# Side-chain swaps in a minibinder against a phosphopantetheine-binding protein

The target is a phosphopantetheine-binding protein from Alphaproteobacteria.

Target sequence: MTTEIETKVISAIVELLDMDDASAVTSKTRIEDDLGIDSGLLLELFMMLEEQVPDLEIEPAELRPEQFATVESFAALIQSCTKEKVPA

Starting binder: NEVLEELERLFEYLFKFFREYFDEEELEEIEEIFEEFLEHPHEEFHIFVERLRRFFERKIRKLRGRRKRKFERMYRLFQYFFQLLMEKLFSQ

Predicted starting complex, target first:
Amino acid sequence: MTTEIETKVISAIVELLDMDDASAVTSKTRIEDDLGIDSGLLLELFMMLEEQVPDLEIEPAELRPEQFATVESFAALIQSCTKEKVPA
Amino acid sequence: NEVLEELERLFEYLFKFFREYFDEEELEEIEEIFEEFLEHPHEEFHIFVERLRRFFERKIRKLRGRRKRKFERMYRLFQYFFQLLMEKLFSQ
């Protein structure tokens, strides 16, 4: 479960940064500190994942910086934001 | 400086993602809003926030269905990161 989301996160990062070697990105990789992904790139990363992860609904008021500090924490955040559509 | 550079990059990525939603006149309008803000960020913060809000709300009213919901989510994410950067900028 987390592995599937984490794989999508890594793929999005590789595409975002136009990386030649995806193996350099692991669960422990620090998104800003290791990869230099700032707020603008994070926005892009979120948008890419919304296209790839079904029914992803991000709640910005609840976001905290530690939730996207590493690949694994970001994947956990994305997993927590993925919901079935609620009928009206 | 560093916070302002990050803010400029945030605007660049915003334009990248919102480009498909805006016509040429809308692109010119939002570029003008950002350019005016960047000249005097401390002094024009509240004016910029209100202008940007009205611009996006007008756009959202023109959109329907999934495009509208996607656009609204993108705008809320932008607001989140923008607010974080402005807090850094003003905390000096």

All structures and outcomes described here are computed predictions that no measurement has verified.

## Glu6Ser/Arg9Asn/Phe17Leu/Phe81Leu

The starting binder serves as the first reference. On its helix 1, Glu6 hydrogen-bonds to target Ser39, Arg9 pairs with target Asp38, and Phe17 lies against target Glu44 and Met47. On helix 4, Phe81 meets target Ser39, Leu42, Phe46 and Phe68. With all four swapped, predicted binding worsens. No reliable pose emerges, and no single swap can be blamed.

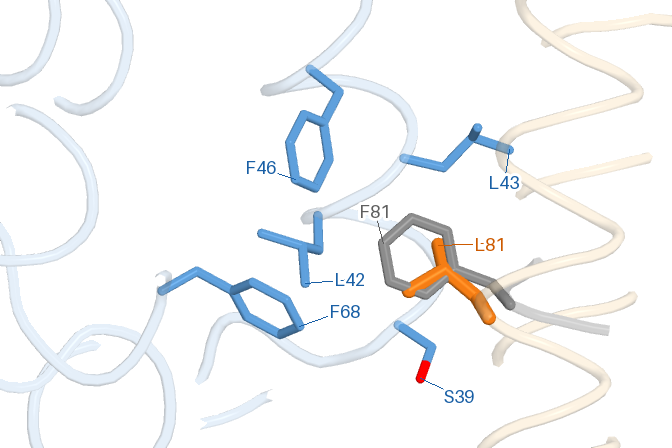
Phe81Leu, with the old side chain gray and the new one orange, beside target Ser39, Leu42, Phe46 and Phe68 in blue. These views use one predicted model apiece and draw its polar contacts as dashes; the text goes by what most predictions agree on, which may be fewer bonds.

## Arg69Pro

Binder Arg69, on helix 4, makes no lasting contact with the target. As a result of the swap, modelled affinity is essentially neither gained nor lost. Proline makes no lasting contact either, and its tendency to disturb helices carries no evident cost. Arg69 stays.

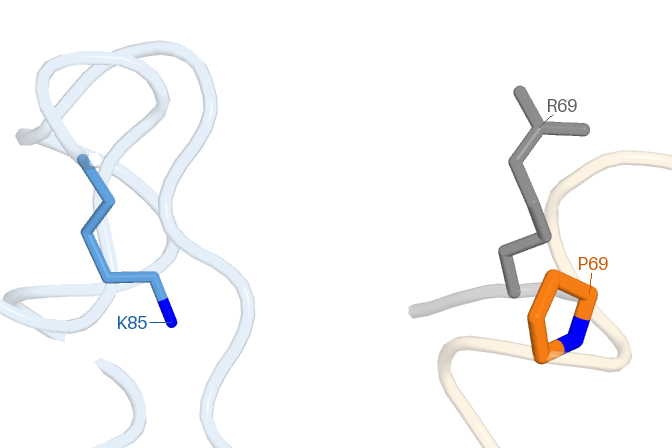
Arg69Pro, shown with target Lys85.

## Glu6Ala/Tyr13Arg/Leu14Arg/Tyr80Trp

Besides Glu6, this mutant replaces binder Tyr13, which covers target Gly40, Leu41 and Glu44; Leu14, which grazes target Leu43; and Tyr80, which rests on target Leu63 and Phe68. Relative to the reference, the set is predicted to strongly disfavor complex formation. The binder cannot be placed with confidence. Two new arginines near nonpolar target residues may be costly, although their effect is not isolated.

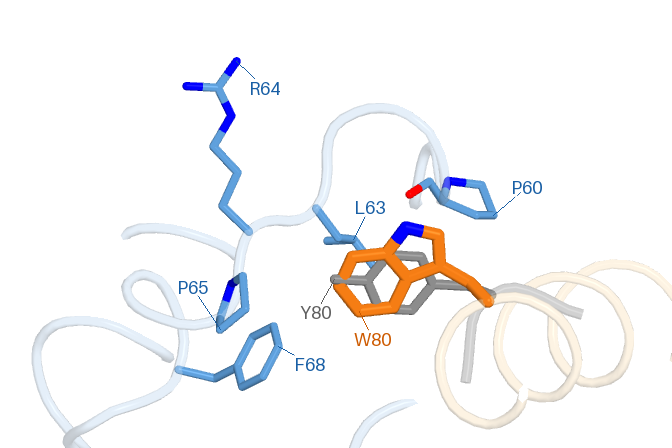
Tyr80Trp beside target Pro60, Leu63, Pro65 and Phe68.

## Tyr80Phe

Binder Tyr80 also hydrogen-bonds to the backbone of target Leu63. With phenylalanine here, the mutant is expected to bind much like the reference, which is kept. The hydrogen bond disappears while the ring contacts remain. Binder Leu84 gains target Pro65, and binder Leu10 loses target Gly40. The hydroxyl appears dispensable.

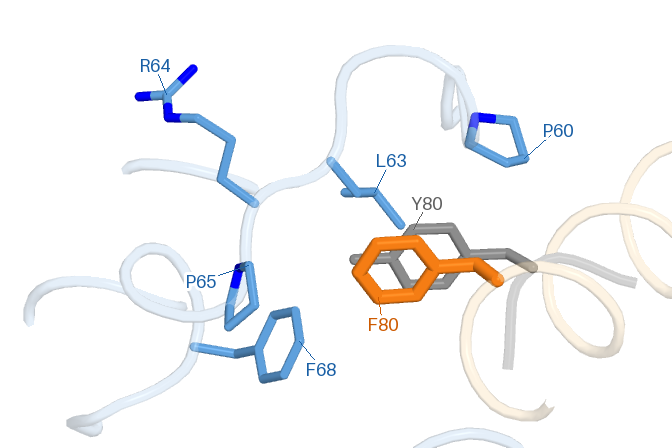
Tyr80Phe beside target Leu63, Pro65 and Phe68.

## Glu6Ile/Tyr13Leu/Lys16Arg/Phe81Ser

Binder Lys16 forms a salt bridge with target Glu44, while binder Glu6, Tyr13 and Phe81 line the same target helix. When these four change together, computed binding worsens. There is no dependable pose to inspect, but losing two aromatic rings plausibly reduces packing.

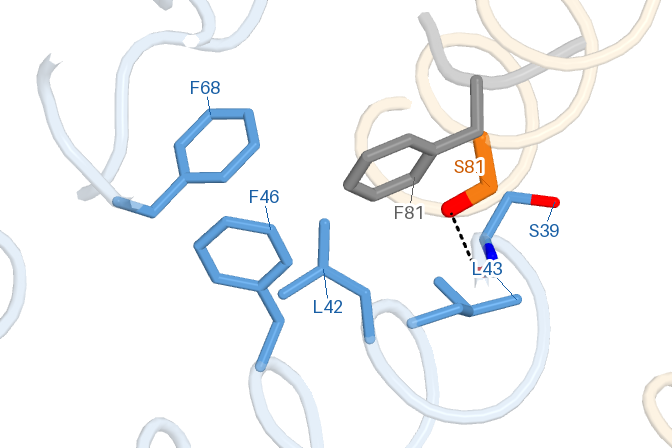
Phe81Ser beside target Leu42, Leu43, Phe46 and Phe68.

## Phe81Tyr

This swap adds a hydroxyl to binder Phe81, whose ring sits among target Leu42, Phe46 and Phe68. As a result, predicted affinity falls. The new contacts are uncertain, but this hydrophobic patch probably lacks the room or the hydrogen-bond partner that a hydroxyl needs.

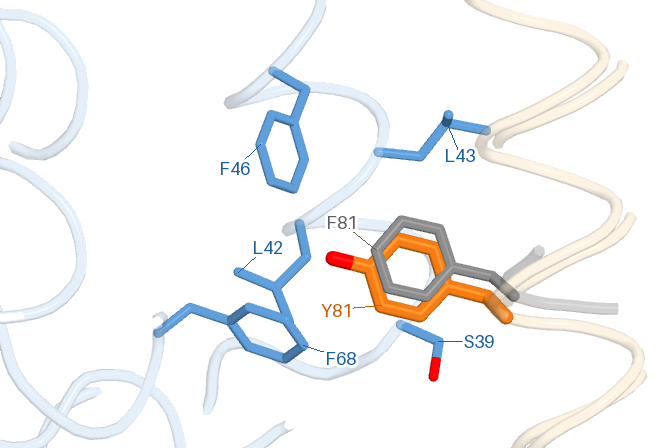
Phe81Tyr beside target Ser39, Leu42, Phe46 and Phe68.

## Phe17Tyr

Binder Phe17, which touches target Glu44 and Met47, likewise receives a hydroxyl. In the model, this seems to leave complex formation unaffected, and the swap is not retained. Tyr17 hydrogen-bonds to Glu44 but leaves Met47, so a polar gain may offset a nonpolar loss.

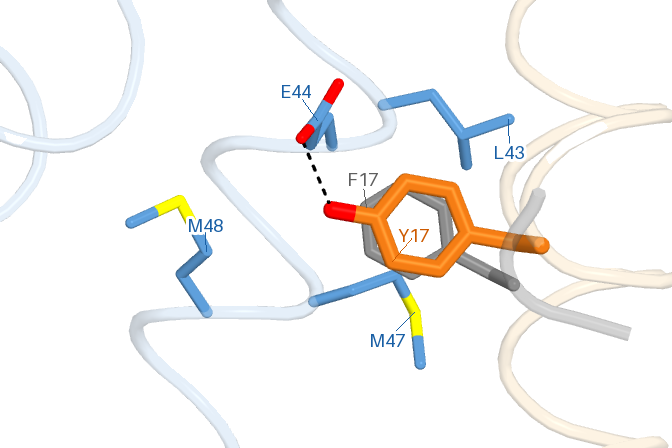
Phe17Tyr beside target Leu43, Glu44 and Met47.

## Arg9Thr/Met74Val

Binder Arg9 bridges to target Asp38, and Met74, on helix 4, contacts target Met47. With both shortened, the mutant is predicted to bind about as tightly as the reference, still the starting design. Thr9 only brushes target Asp38 and Gly40, while Val74 keeps the Met47 contact. A new salt bridge from binder Arg69 to target Glu57 may compensate for the one lost.

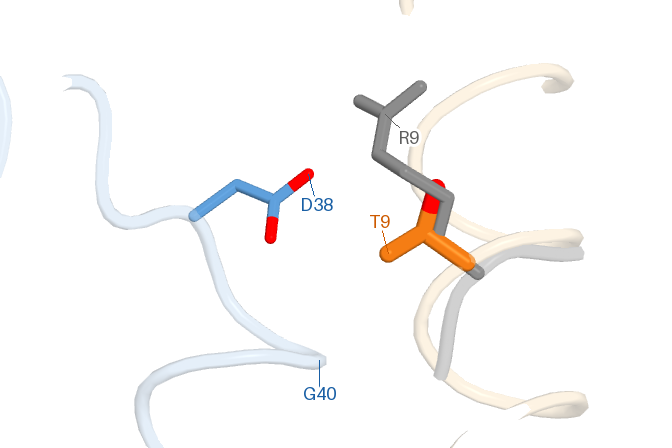
Arg9Thr beside target Asp38 and Gly40.

## Lys70Arg

Binder Lys70, on helix 4, forms a salt bridge with target Glu51. With arginine in its place, predicted binding improves greatly, and this mutant becomes the reference. Arg70 has the same partner, so the contacts alone do not explain the gain. Its broad guanidinium group may engage the carboxylate with better geometry.

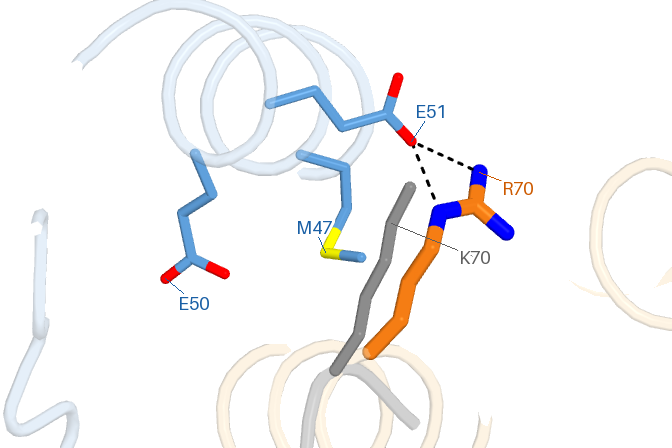
Lys70Arg beside target Met47, Glu50 and Glu51.

## Arg73Gln/Leu85Asp

On binder helix 4, Arg73 pairs with target Glu50, and Leu85 scarcely reaches target Ser39. As a result of the two swaps, modelled affinity is gained, and both are carried forward.

Gln73 lies against target Ile58 and hydrogen-bonds to its backbone, while Asp85 hydrogen-bonds to Ser39. Binder Arg66 takes over the Glu50 bridge, and binder Arg70 adds packing and a backbone hydrogen bond with target Met47. The added polar contacts probably help, though neither swap can be credited alone.

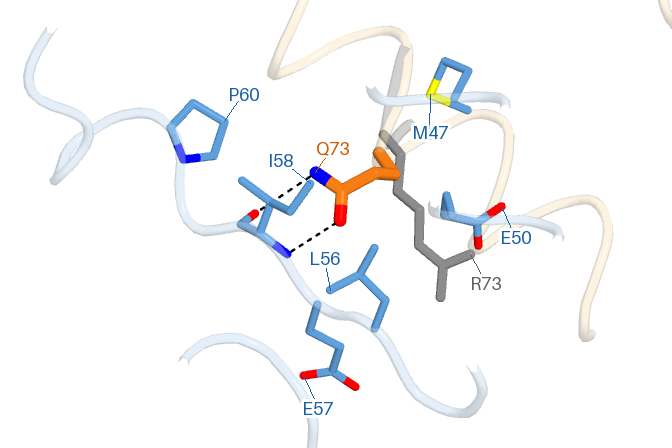
Arg73Gln beside target Met47, Glu50 and Ile58.

## Lys16His

This swap replaces the helix 1 lysine that pairs with target Glu44. Relative to the reference, it is predicted to strongly disfavor the complex. Histidine, shorter and mostly neutral, hardly reaches Glu44, so the missing salt bridge is a likely cause. Other helix 1 contacts shift too: binder Tyr13 and Phe17 gain packing, while binder Glu6 withdraws from target Asp38 and loses a hydrogen bond to target Ser39.

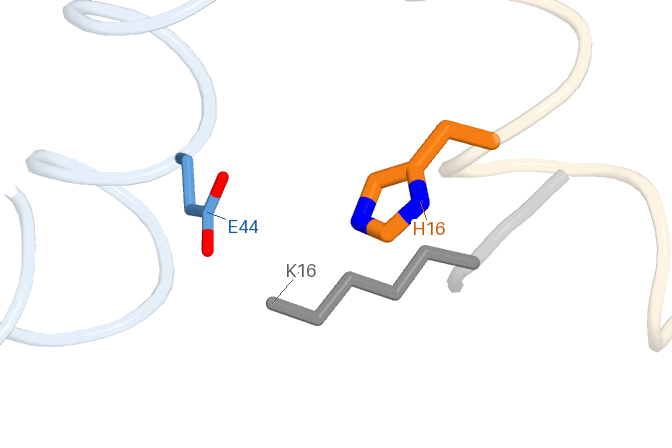
Lys16His beside target Glu44.

## Leu14Ile/Gln73Trp

Binder Leu14 lightly touches target Leu43, and binder Gln73 holds the backbone of target Ile58. The double mutant is expected to bind far more loosely. Ile14 has no stable contact, whereas Trp73 keeps the backbone bond and spreads over target Phe46, Met47, Glu50 and Pro60. Helix 1 contacts shift as they do with Lys16His. Either the bulky indole or the β-branched isoleucine could unsettle the fit, despite the wider coverage.

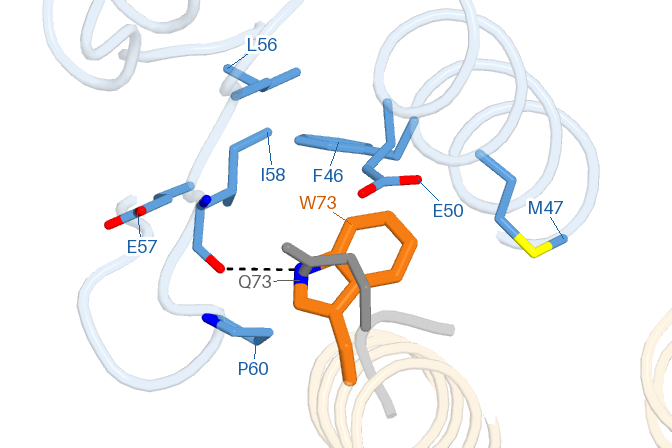
Gln73Trp beside target Phe46, Met47, Glu50, Ile58 and Pro60.

## Met74Ile/Arg76Lys/Leu77Tyr/Phe81Leu

All four positions lie on binder helix 4. Met74 touches target Met47, Arg76 touches target Pro60, Leu77 contacts target Leu43, Phe46, Ile58 and Pro60, and Phe81 fills the adjacent hydrophobic patch. With these swaps, computed binding improves, and the mutant becomes the reference.

Ile74 keeps Met47, and Lys76 adds a salt bridge to target Glu59. Tyr77 gives up Leu43 but extends to target Met47 and Leu63 and hydrogen-bonds to target Glu50, which binder Arg66 releases. Leu81 contacts target Ser39, Leu42 and Leu43. On helix 1, Tyr13 shifts toward target Gly40 and Leu41, and Leu14 settles against target Leu43. The smaller Leu81 may make room for Tyr77. Phe81Leu also occurs in the unfavorable first mutant, so its value may depend on its companions.

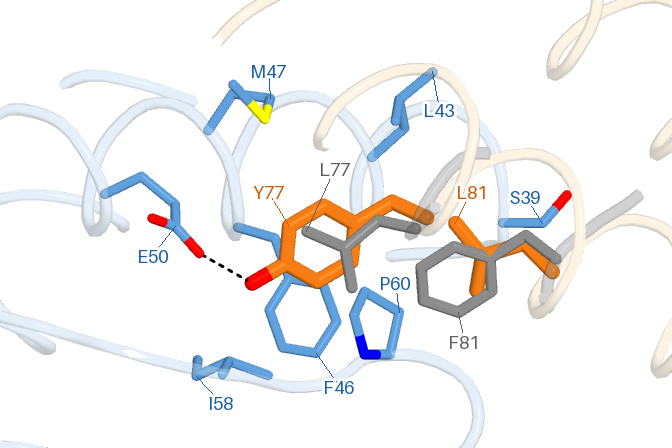
Leu77Tyr/Phe81Leu beside target Ser39, Leu43, Phe46, Glu50 and Pro60.

## Arg70His/Asp85Trp

Binder Arg70 pairs with target Glu51, and binder Asp85 hydrogen-bonds to target Ser39. As a result of replacing both, predicted affinity drops sharply. His70 merely rests on target Met47, and Trp85 finds no steady partner. Losing both polar links probably accounts for the drop.

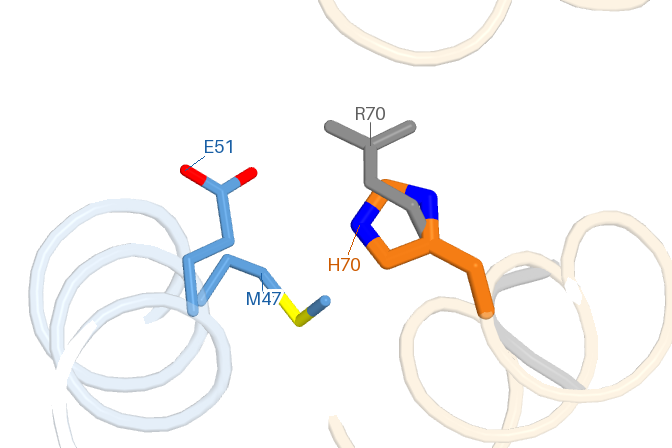
Arg70His beside target Met47 and Glu51.

## Arg9Tyr/Tyr77Asn

Binder Arg9 bridges to target Asp38, while binder Tyr77 spans the surface around target Phe46. Relative to the reference, the swaps seem to strongly disfavor the modelled complex, and no trustworthy pose results. Because Arg9 is replaceable in Arg9Thr/Met74Val, suspicion falls on the lost Tyr77 ring, although tyrosine at position 9 could also interfere.

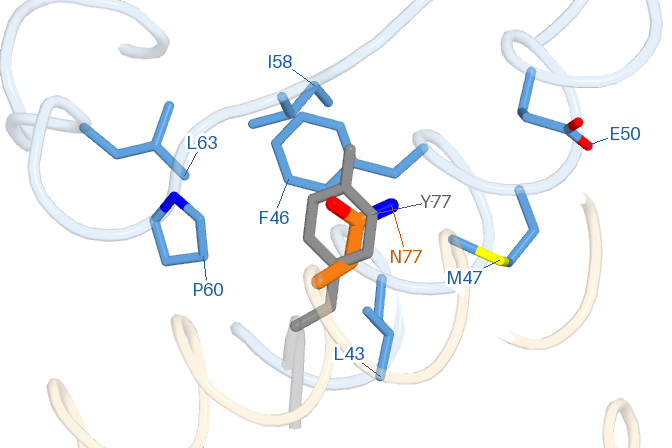
Tyr77Asn beside target Phe46, Met47, Glu50, Ile58 and Pro60.

## Tyr13Phe/Ile74Leu/Lys76Met/Phe78Ile

Binder Tyr13 covers target Gly40, Leu41 and Glu44. On helix 4, Ile74 meets target Met47, Lys76 engages target Glu59 and Pro60, and Phe78 skims target Leu43. This mutant is predicted to bind much more loosely.

Phe13 keeps the same partners, and Leu74 adds Leu43. Met76 retains Pro60 without the salt bridge, Ile78 has no persistent contact, and binder Gln73 loses its bond to the target Ile58 backbone. These polar losses may be responsible, but the four effects cannot be separated.

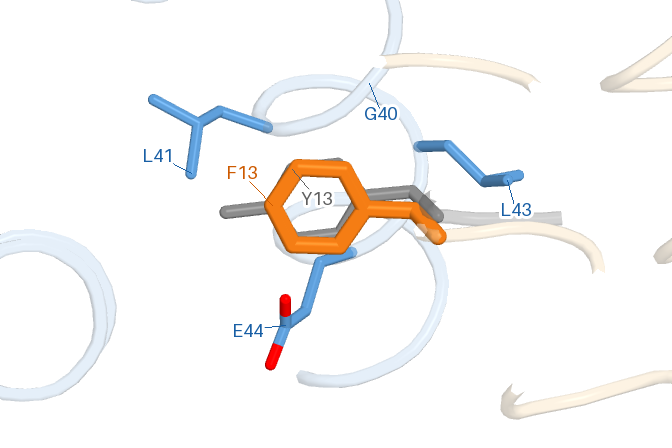
Tyr13Phe beside target Gly40, Leu41, Leu43 and Glu44.

## Lys70Arg/Arg73Gln/Met74Ile/Arg76Lys/Leu77Tyr/Phe81Leu/Leu85Asp

The best design carries these seven swaps, all on helix 4, and is predicted to bind far better than the starting binder.

Final sequence: NEVLEELERLFEYLFKFFREYFDEEELEEIEEIFEEFLEHPHEEFHIFVERLRRFFERKIRKLRGRRKRRFEQIYKYFQYLFQLDMEKLFSQ

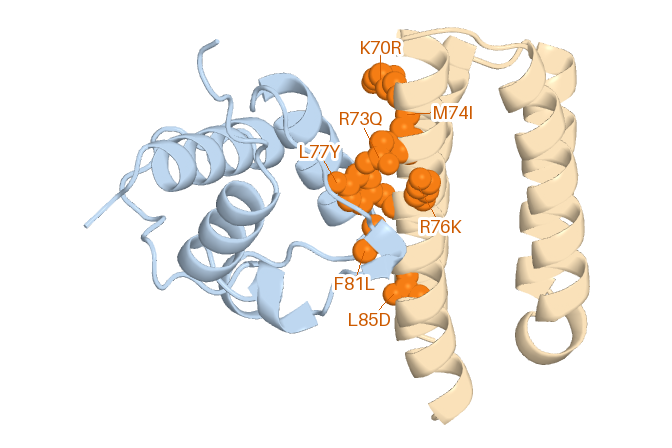
The final complex, with the target pale blue, the binder pale orange and the side chains that differ from the start as orange spheres.

The predictions favor a binder that covers the target's hydrophobic surface around Leu43, Phe46, Met47 and Pro60. Binder Leu10, Tyr13, Phe17, Ile74, Tyr77, Tyr80 and Leu81 supply this core. Positions 17 and 80 accept either phenylalanine or tyrosine, and position 81 suits a nonpolar side chain, with leucine favored in the set that includes Tyr77.

Around the core, long cationic side chains at binder positions 16, 70 and 76 meet target Glu44, Glu51 and Glu59, respectively. Arg70 and Lys16 have the clearest individual support, while the Arg9 bridge appears more negotiable. Modestly sized polar residues at 73 and 85 add hydrogen bonds. The predictions argue against histidine at 16 and tyrosine at 81 and, less directly because the swaps come in groups, against tryptophan at 73 or 85, histidine at 70, asparagine at 77 and arginines at 13 and 14.